Reshaping an antibody against a Bacillus THIF-type domain

The target is a THIF-type NAD/FAD binding fold domain-containing protein from the Bacillus cereus group, and the sequence here may be just one domain of it. The binding site combines loops rich in charged and polar residues with neighbouring strands and helices. The binder is an antibody Fv made of a heavy and a light variable domain.

Target sequence: MIQLYPFNVDIPIHIVQVGTGGTGSLVAQYVAQQMVTSRITEIKGILADADSIEEKNLRNQYFIKNEIGKKKADVLAKRYSNPFGIDLRSYSEEYIETTDLLMKLFDSLKVNNKKESIKILISCVDNNCAIRS

Starting design: VH: DVQLQESGPSLVKPSQTLSLTCSVTGDSEDALYISWIRKFPGNRLEYMGFVNEFDITYYNPSLKSRISITRDTSKNQYYLDLNSVTTEDTATYYCANKDLDYWGQGTLVTVSA VL: DIVLTQSPATLSVTPGNSVSLSCRASQSVGAQLHWYQQKSHESPRLLIKYATTLNSGIPSRFSGSGSGTDFTLSINSVETEDFGMYFCQQDKRHPRTFGGGTKLEIK

A model of the two together, with the target as the first chain:
């Protein structure tokens, strides 16, 4: 279990998770749980994944039949954001394949220009997830 | 419910910049995902691009670097600029939401000398 | 770009008869295919979303079917207010694209 309790609880934490299928859907749930229970003054996240929900996803991922055709990232972000009072957004327009786009996603979470924040990238590809700050 | 309305000049000269505004009314106080779409004479529709709730933009490659989509959330207005227009840019221009289920009324822009 | 090809280009029908409109995609779009109606001097109106789901407020005489590359919009017992243009639209891949349209007109 990863603890999200830094030395300075006043420093914003910004999370971008790439990939929301398979293991990524489980990691997204865990990330949302940590955002709900965090003592950090500002914690925000984005789920980024261009994949759509298909019938095959109903057997082994956290999706239901009436969600077929919708974007995985949009569904998960909506599921976890407002009901739990956390700022978890989605970006489902394209896959994140460039550093420029990734930095645009992190920049979209900033409240003030150039304020210091802890940036956490969670990359879930196939059956692997990696964390980088 | 939100309502969208396009405004701007109906006539633009070649080589100028076409500038349109999408005004949003209704209960939303938050930034919106706004798309721009145009319909050419002959009923061909073209998706031009978006600005999303987080100020991230996408532009159709067919418009190359001529297009800019911006916003002013304090005015609840979203802007389309199309540079260096030609008569081929004559079309009815629409703004719409993310899911393309709410559209403005459309505004015809004619590009003519 | 994903090309959507609609057929027929024009369909003449007597009110009361049923019709089917075709949309074919150049590559799979899964279920991310939507249908619009546009009457003269009006904005497009969403009829069917995700290939088969009737949009709120749309009469049940409209229905959609298909997945992948082949899609059909069906209008059971056409009414006089149904005449106009019909477009399919995909959002599986950017840029989003529209079909060339089918004009539904009175016979």
């Amino acid at each position: 279990m990863i603890q999200l309790y830094p030395f300075n609880v006043d420093i914003p934490i910004h999370i971008v998770q790439v990939g929301t299928g398979g293991t990524g859907s489980l990691v997204a749930q865990y990330v949302a749980q940590q955002m709900v229970t965090s003592r950090i003054t500002e914690i925000k996240g984005i789920l980024a994944d261009a994949d759509s929900i298909e019938e095959k996803n109903l057997r082994n991922q956290y999706f239901i039949k009436n969600e077929i055709g919708k974007k995985k990232a949009d569904v998960l972000a909506k599921r976890y954001s407002n009901p739990f009072g956390i700022d978890l957004r989605s970006y489902s327009e394209e896959y994140i394949e460039t550093t420029d786009l990734l930095m645009k996603l992190f920049d979209s979470l900033k409240v003030n220009n150039k304020k210091e924040s802890i940036k956490i990238l969670i990359s879930c590809v196939d059956n692997n997830c990696a964390i980088r700050s | 419910d939100v309502q969208l309305q396009e405004s701007g000049p109906s006539l633009v000269k070649p080589s100028q910049t076409l500038s349109l505004t999408c005004s949003v009314t209704g209960d939303s106080e938050d930034a919106l995902y706004i798309s721009w779409i145009r319909k050419f004479p002959g009923n061909r529709l073209e998706y031009m691009g978006f600005v999303n709730e987080f100020d991230i933009t996408y532009y159709n490659p067919s418009l190359k670097s001529r297009i800019s989509i911006t916003r002013d959330t304090s005015k609840n207005q979203y802007y389309l600029d199309l540079n260096s227009v030609t008569t081929e840019d004559t079309a009815t221009y629409y703004c719409a939401n993310k899911d393309l289920d709410y559209w403005g009324q459309g505004t015809l822009v004619t590009v003519s000398a | 770009d994903i090309v959507l090809t609609q057929s027929p280009a024009t369909l003449s029908v007597t009110p009361g008869n049923s019709v089917s409109l075709s949309c074919r995609a150049s590559q799979s779009v899964g279920a991310q295919l939507h249908w619009y109606q546009q009457k003269s001097h009006e904005s497009p109106r969403l009829l069917i979303k995700y290939a088969t789901t009737l949009n709120s407020g749309i009469p049940s005489r409209f229905s959609g079917s298909g997945s992948g590359t082949d899609f059909t919009l069906s209008i059971n017992s056409v009414e006089t207010e149904d005449f106009g243009m019909y477009f399919c639209q995909q959002d599986k891949r950017h840029p989003r694209t529209f079909g060339g349209g089918t004009k539904l007109e009175i016979k």

Every structure and binding outcome here comes from prediction, and none from an assay. Residues are numbered sequentially along each chain.

At the start, heavy Y33, heavy F50 and light H94 gather around target E93. Heavy F54 lies against target R89 and S108, heavy I56 rests on target Y91, and heavy K98 forms a salt bridge with target D74. Light Q32 and Y50 meet the target loops carrying S52, G69 and K70. Each variant is compared with the parent sequence, meaning the best design so far.

Is the heavy F54->L variant a poorer binder than the parent sequence? No, it is predicted to be a better one. In CDR-H2, leucine lies against target R89 and S108 just as phenylalanine does. The unchanged partners do not explain the gain, though a smaller, more flexible side chain may settle more easily between strand and helix. L54 is carried forward.

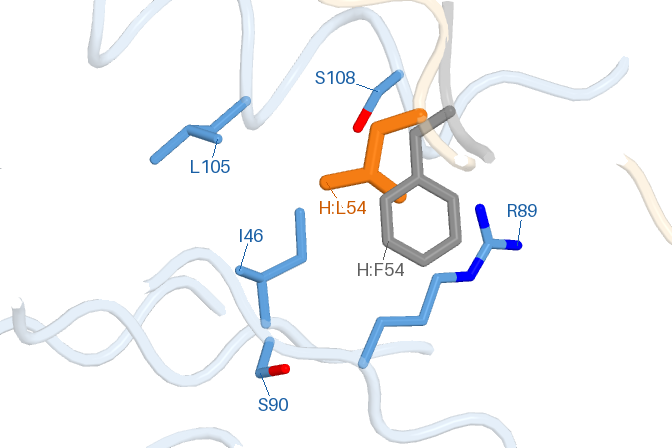
Heavy F54->L beside target I46, R89, S90, L105 and S108, with the old side chain gray, the new one orange and target residues blue. Throughout, dashed lines are the polar contacts of just the one model drawn; the text counts only contacts that most of the models share.

Does light K92->R affect how the antibody binds? In the model it does not appear to. Lysine and arginine at this CDR-L3 position both merely graze target K71, and the positive charge is conserved. The parent sequence keeps K92.

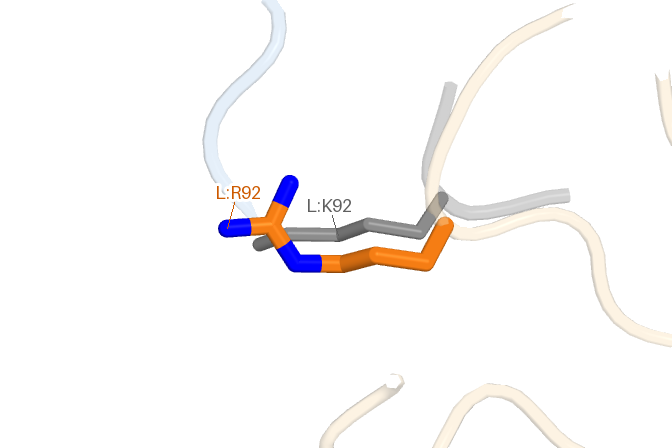
Light K92->R, with no target residue near enough to be drawn.

Does combining heavy L54->F with light Q32->D improve binding? No, predicted binding becomes far worse. The parent sequence has heavy L54 against target R89 and S108, and light Q32, in CDR-L1, hydrogen bonded to target S52. The variant cannot be placed reliably on the target. Restoring phenylalanine undoes the earlier gain, but the starting design docks with that residue, so the reversal alone seems an insufficient explanation. Neither substitution is kept.

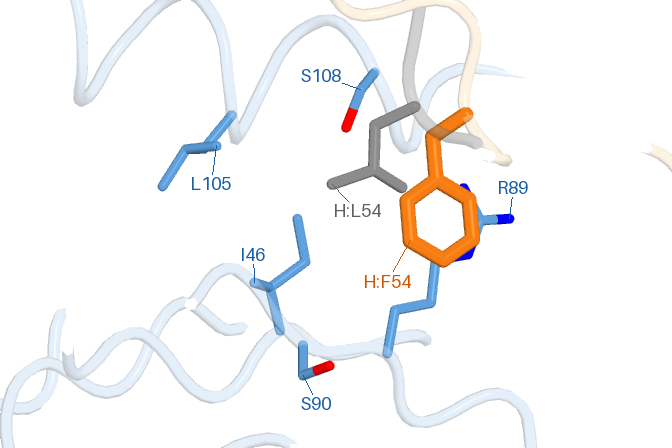
Heavy L54->F with target I46, R89, S90, L105 and S108.

Is the variant with heavy Y33->R and heavy I56->F a weaker or stronger partner? Much weaker, according to the prediction. Y33, in CDR-H1, rests on target E93 and hydrogen bonds to it, while I56, in CDR-H2, sits against target Y91 and L105. Arginine might seem a natural match for glutamate, but no dependable binding arrangement emerges. The loss cannot be assigned to either substitution from this pair, and both are dropped.

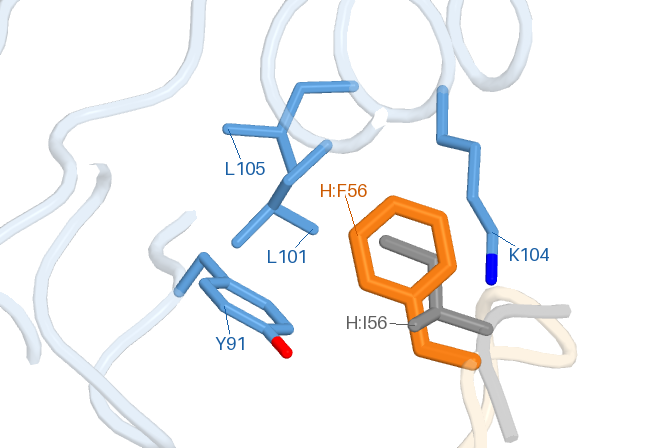
Heavy I56->F with target Y91, L101, K104 and L105.

In which direction does heavy N52->M shift predicted affinity? Sharply downward. This CDR-H2 asparagine only brushes target Y91, yet with methionine the model finds no convincing complex. So faint a contact does not explain the loss. Perhaps the short polar side chain supports the shape of its loop, or methionine needs more room. N52 stays.

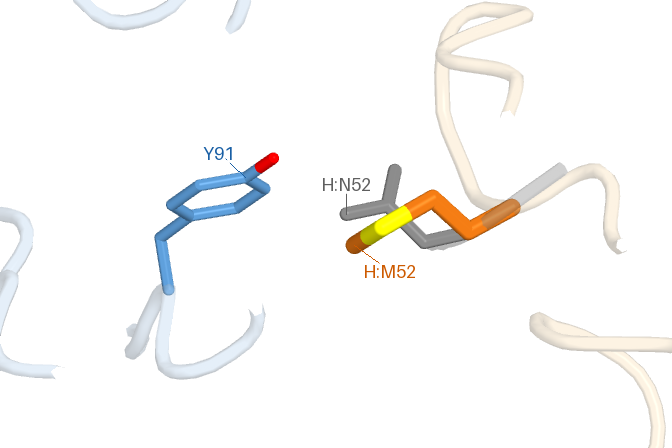
Heavy N52->M next to target Y91.

Is light Q32->D, on its own, a poorer binder than the parent sequence? No, it is computed to be about equivalent. Aspartate keeps the hydrogen bond to target S52 and adds a salt bridge with target K71, and the backbone of light D91 gains a hydrogen bond to that lysine. These additions bring no clear benefit, possibly because taking a charge out of water has a cost. The earlier failure with heavy L54->F therefore seems to belong to the combination. Q32 remains.

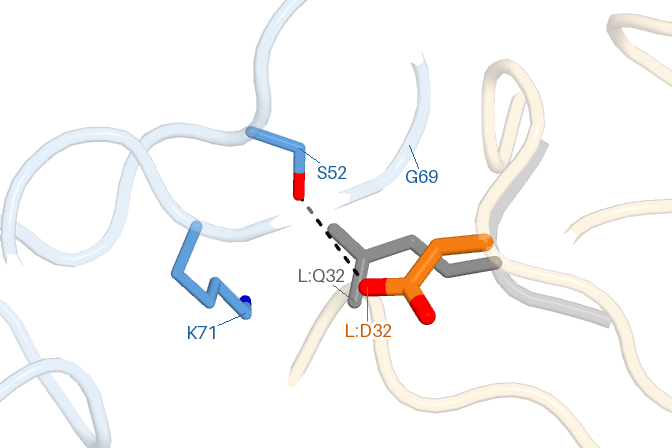
Light Q32->D with target S52, G69 and K71.

Do heavy Y33->F and light K92->R together affect binding? They seem to, as predicted binding improves. Phenylalanine still rests on target E93 but lacks the hydroxyl that hydrogen bonds to it, and light R96 now forms a salt bridge with that glutamate. Light R92 skims target Y95 where the lysine skims target K71. Removing the hydroxyl may free E93 for a charged partner. Since K92->R alone is neutral, the gain points to Y33->F or to the pairing. Both substitutions enter the parent sequence.

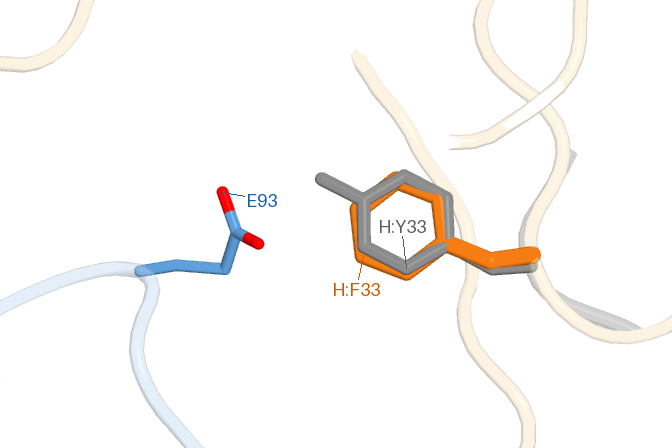
Heavy Y33->F next to target E93.

Does heavy I56->F by itself improve binding? No, it is predicted to make binding far worse. Isoleucine fits against target Y91 and L105, whereas the phenylalanine variant has no trustworthy placement. This hydrophobic patch probably suits a compact branched side chain better than a broad ring. The substitution could also account for the earlier failure alongside heavy Y33->R, leaving that arginine's own effect unknown. I56 stays.

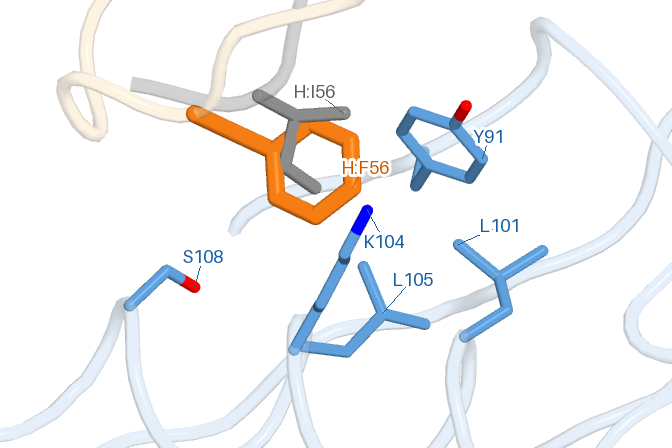
Heavy I56->F with target Y91, L101, K104, L105 and S108.

Is the heavy E29->P variant a weaker or stronger partner? Apparently neither, in the model. This CDR-H1 glutamate has only glancing contact with target K78 and N82, and proline makes no lasting contact. The position seems peripheral enough to tolerate both a lost charge and a stiffer backbone. The parent sequence is unchanged.

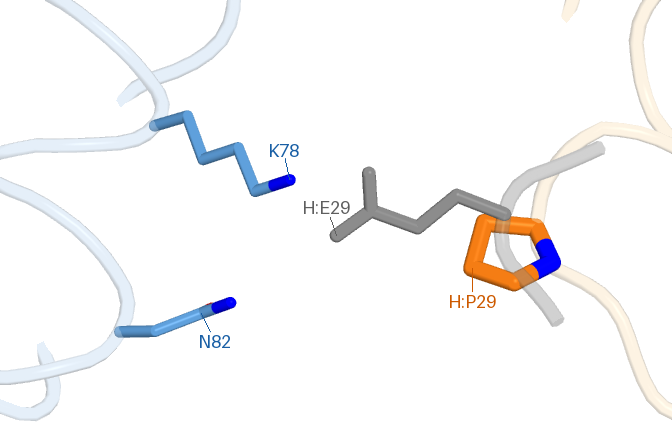
Heavy E29->P with target K78 and N82.

Which way do light Q32->W and light R96->N together move predicted affinity? Steeply downward. In the parent sequence, Q32 touches and hydrogen bonds to target S52, and R96, in CDR-L3, pairs with target E93. The variant yields no reliable complex. Tryptophan may crowd the polar loops, and neutral asparagine cannot form a salt bridge, but their effects cannot be separated here. Both are discarded.

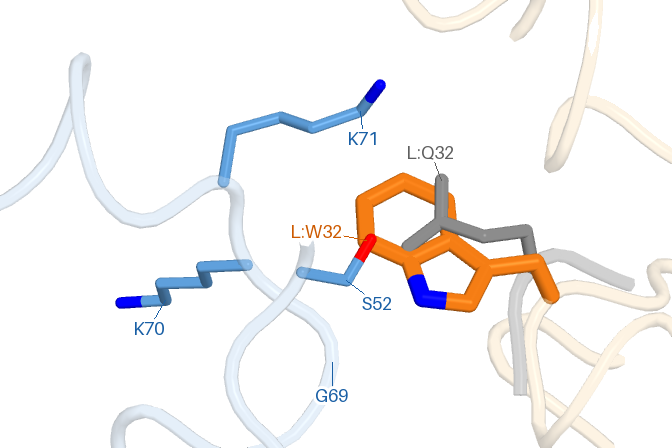
Light Q32->W with target S52, G69, K70 and K71.

Is the variant with heavy E53->L and heavy L54->W a poorer binder? Yes, far poorer by prediction. In CDR-H2, the faint contact of E53 with target S90 disappears, and W54 lies on target R89 where L54, in this parent, touches target Y91 and S108. The whole antibody shifts. Heavy F50 gains contact with target Y91, heavy I56 with target S108, and the heavy T57 backbone hydrogen bonds to target K104. Meanwhile light Q32 loses target S52, and light Y50 loses target G69 and K70. Tryptophan's bulk may lever the light chain away, although E53->L could contribute. Neither is kept.

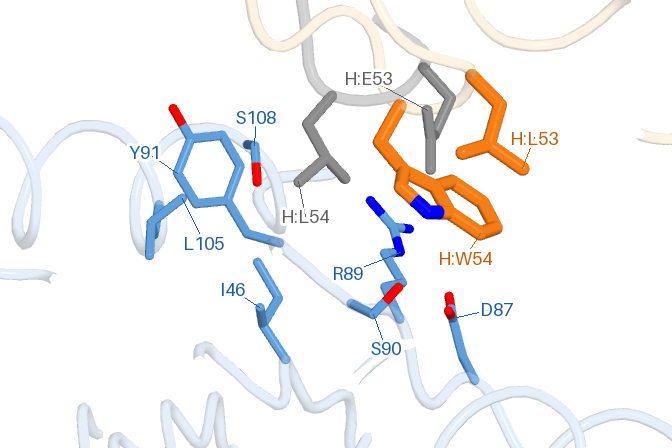
Heavy L54->W and E53->L with target I46, D87, R89, S90, Y91, L105 and S108.

Does light H94->S affect binding? It seems to, with a large predicted weakening. This CDR-L3 histidine both lies against target E93 and hydrogen bonds to it. Serine manages only a hydrogen bond to that residue's backbone, which suggests that the ring's reach and covering surface matter. H94 stays.

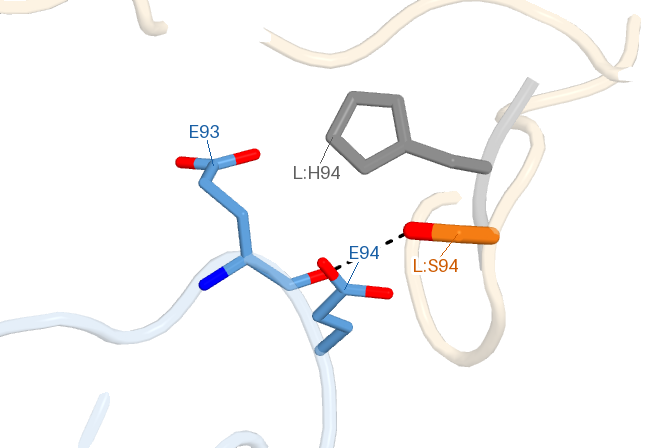
Light H94->S with target E93 and E94.

Does light D91->S improve binding? No, the computed effect is roughly neutral. Either side chain at this CDR-L3 position scarcely reaches target K71, so the negative charge seems dispensable. Light Q32 gains a hydrogen bond to the backbone of target G69, without evident benefit. The parent sequence retains D91.

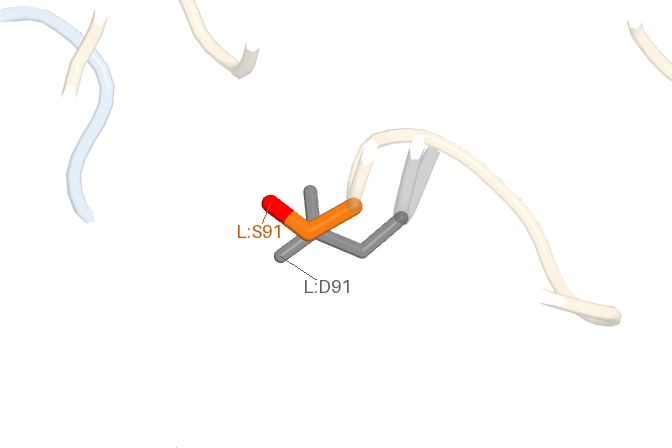
Light D91->S, with no target residue near enough to be drawn.

Is the light Q32->E variant a weaker or stronger partner? Stronger, the prediction suggests. Glutamate preserves glutamine's contact and hydrogen bond with target S52, while adding contact with target G69 and a salt bridge with target K71. Light R92 gains a salt bridge with target D51 and a hydrogen bond to the backbone of target A50, and heavy F50 now rests on target Y91. Aspartate also pairs with K71 without helping, so glutamate's extra length may matter as well as its charge, though the two are tested in different parents. E32 is carried forward.

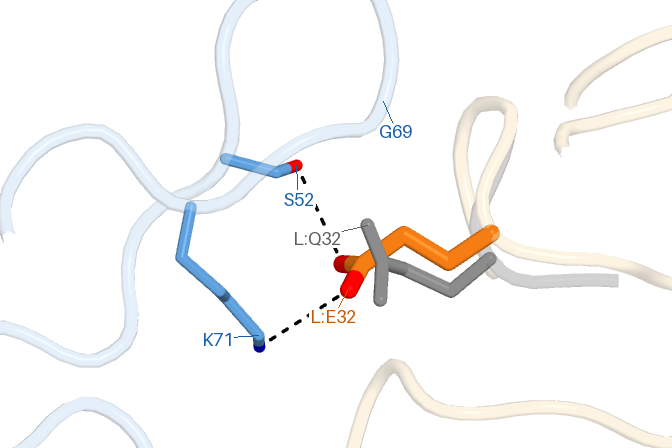
Light Q32->E with target S52, G69 and K71.

This variant is the best design overall. It carries heavy Y33->F, heavy F54->L, light Q32->E and light K92->R, and it is predicted to bind far better than the start, with a confidently modelled interface.

Final design: VH: DVQLQESGPSLVKPSQTLSLTCSVTGDSEDALFISWIRKFPGNRLEYMGFVNELDITYYNPSLKSRISITRDTSKNQYYLDLNSVTTEDTATYYCANKDLDYWGQGTLVTVSA VL: DIVLTQSPATLSVTPGNSVSLSCRASQSVGAELHWYQQKSHESPRLLIKYATTLNSGIPSRFSGSGSGTDFTLSINSVETEDFGMYFCQQDRRHPRTFGGGTKLEIK

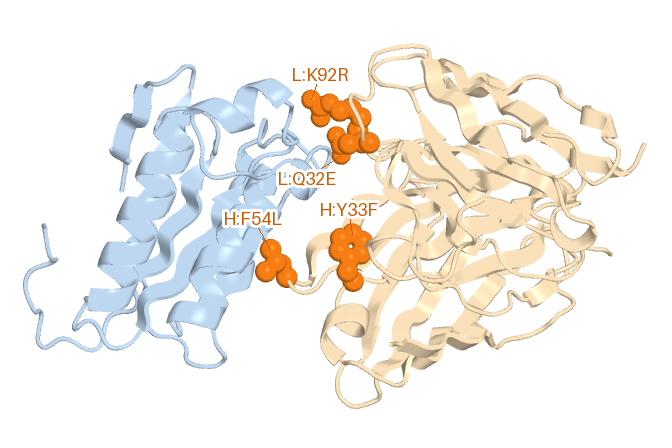
The whole final complex, with the target pale blue, the binder pale orange and side chains that differ from the start shown as orange spheres.

The predictions favor surrounding target E93 with rings and positive charges: heavy F33 and F50 and light H94 lie against it, while light R96 and heavy K98 form salt bridges with it. Heavy K98 also pairs with target D74. Toward target R89, Y91, L105 and S108, they favor medium aliphatic side chains, leucine at heavy 54 and isoleucine at heavy 56, with asparagine retained at heavy 52. At the target loops, they favor glutamate at light 32 to span S52 and K71. The best design also has light Y50 over target G69 and K70 and light R92 beside target D51, although that arginine shows no benefit alone.

The predictions argue against methionine at heavy 52, phenylalanine at heavy 54 or 56, and serine at light 94. Tryptophan at heavy 54 or light 32 and loss of light R96 are suspect, but appear only in paired substitutions. Heavy 29 and light 91 each tolerate the replacement tried, with no predicted gain.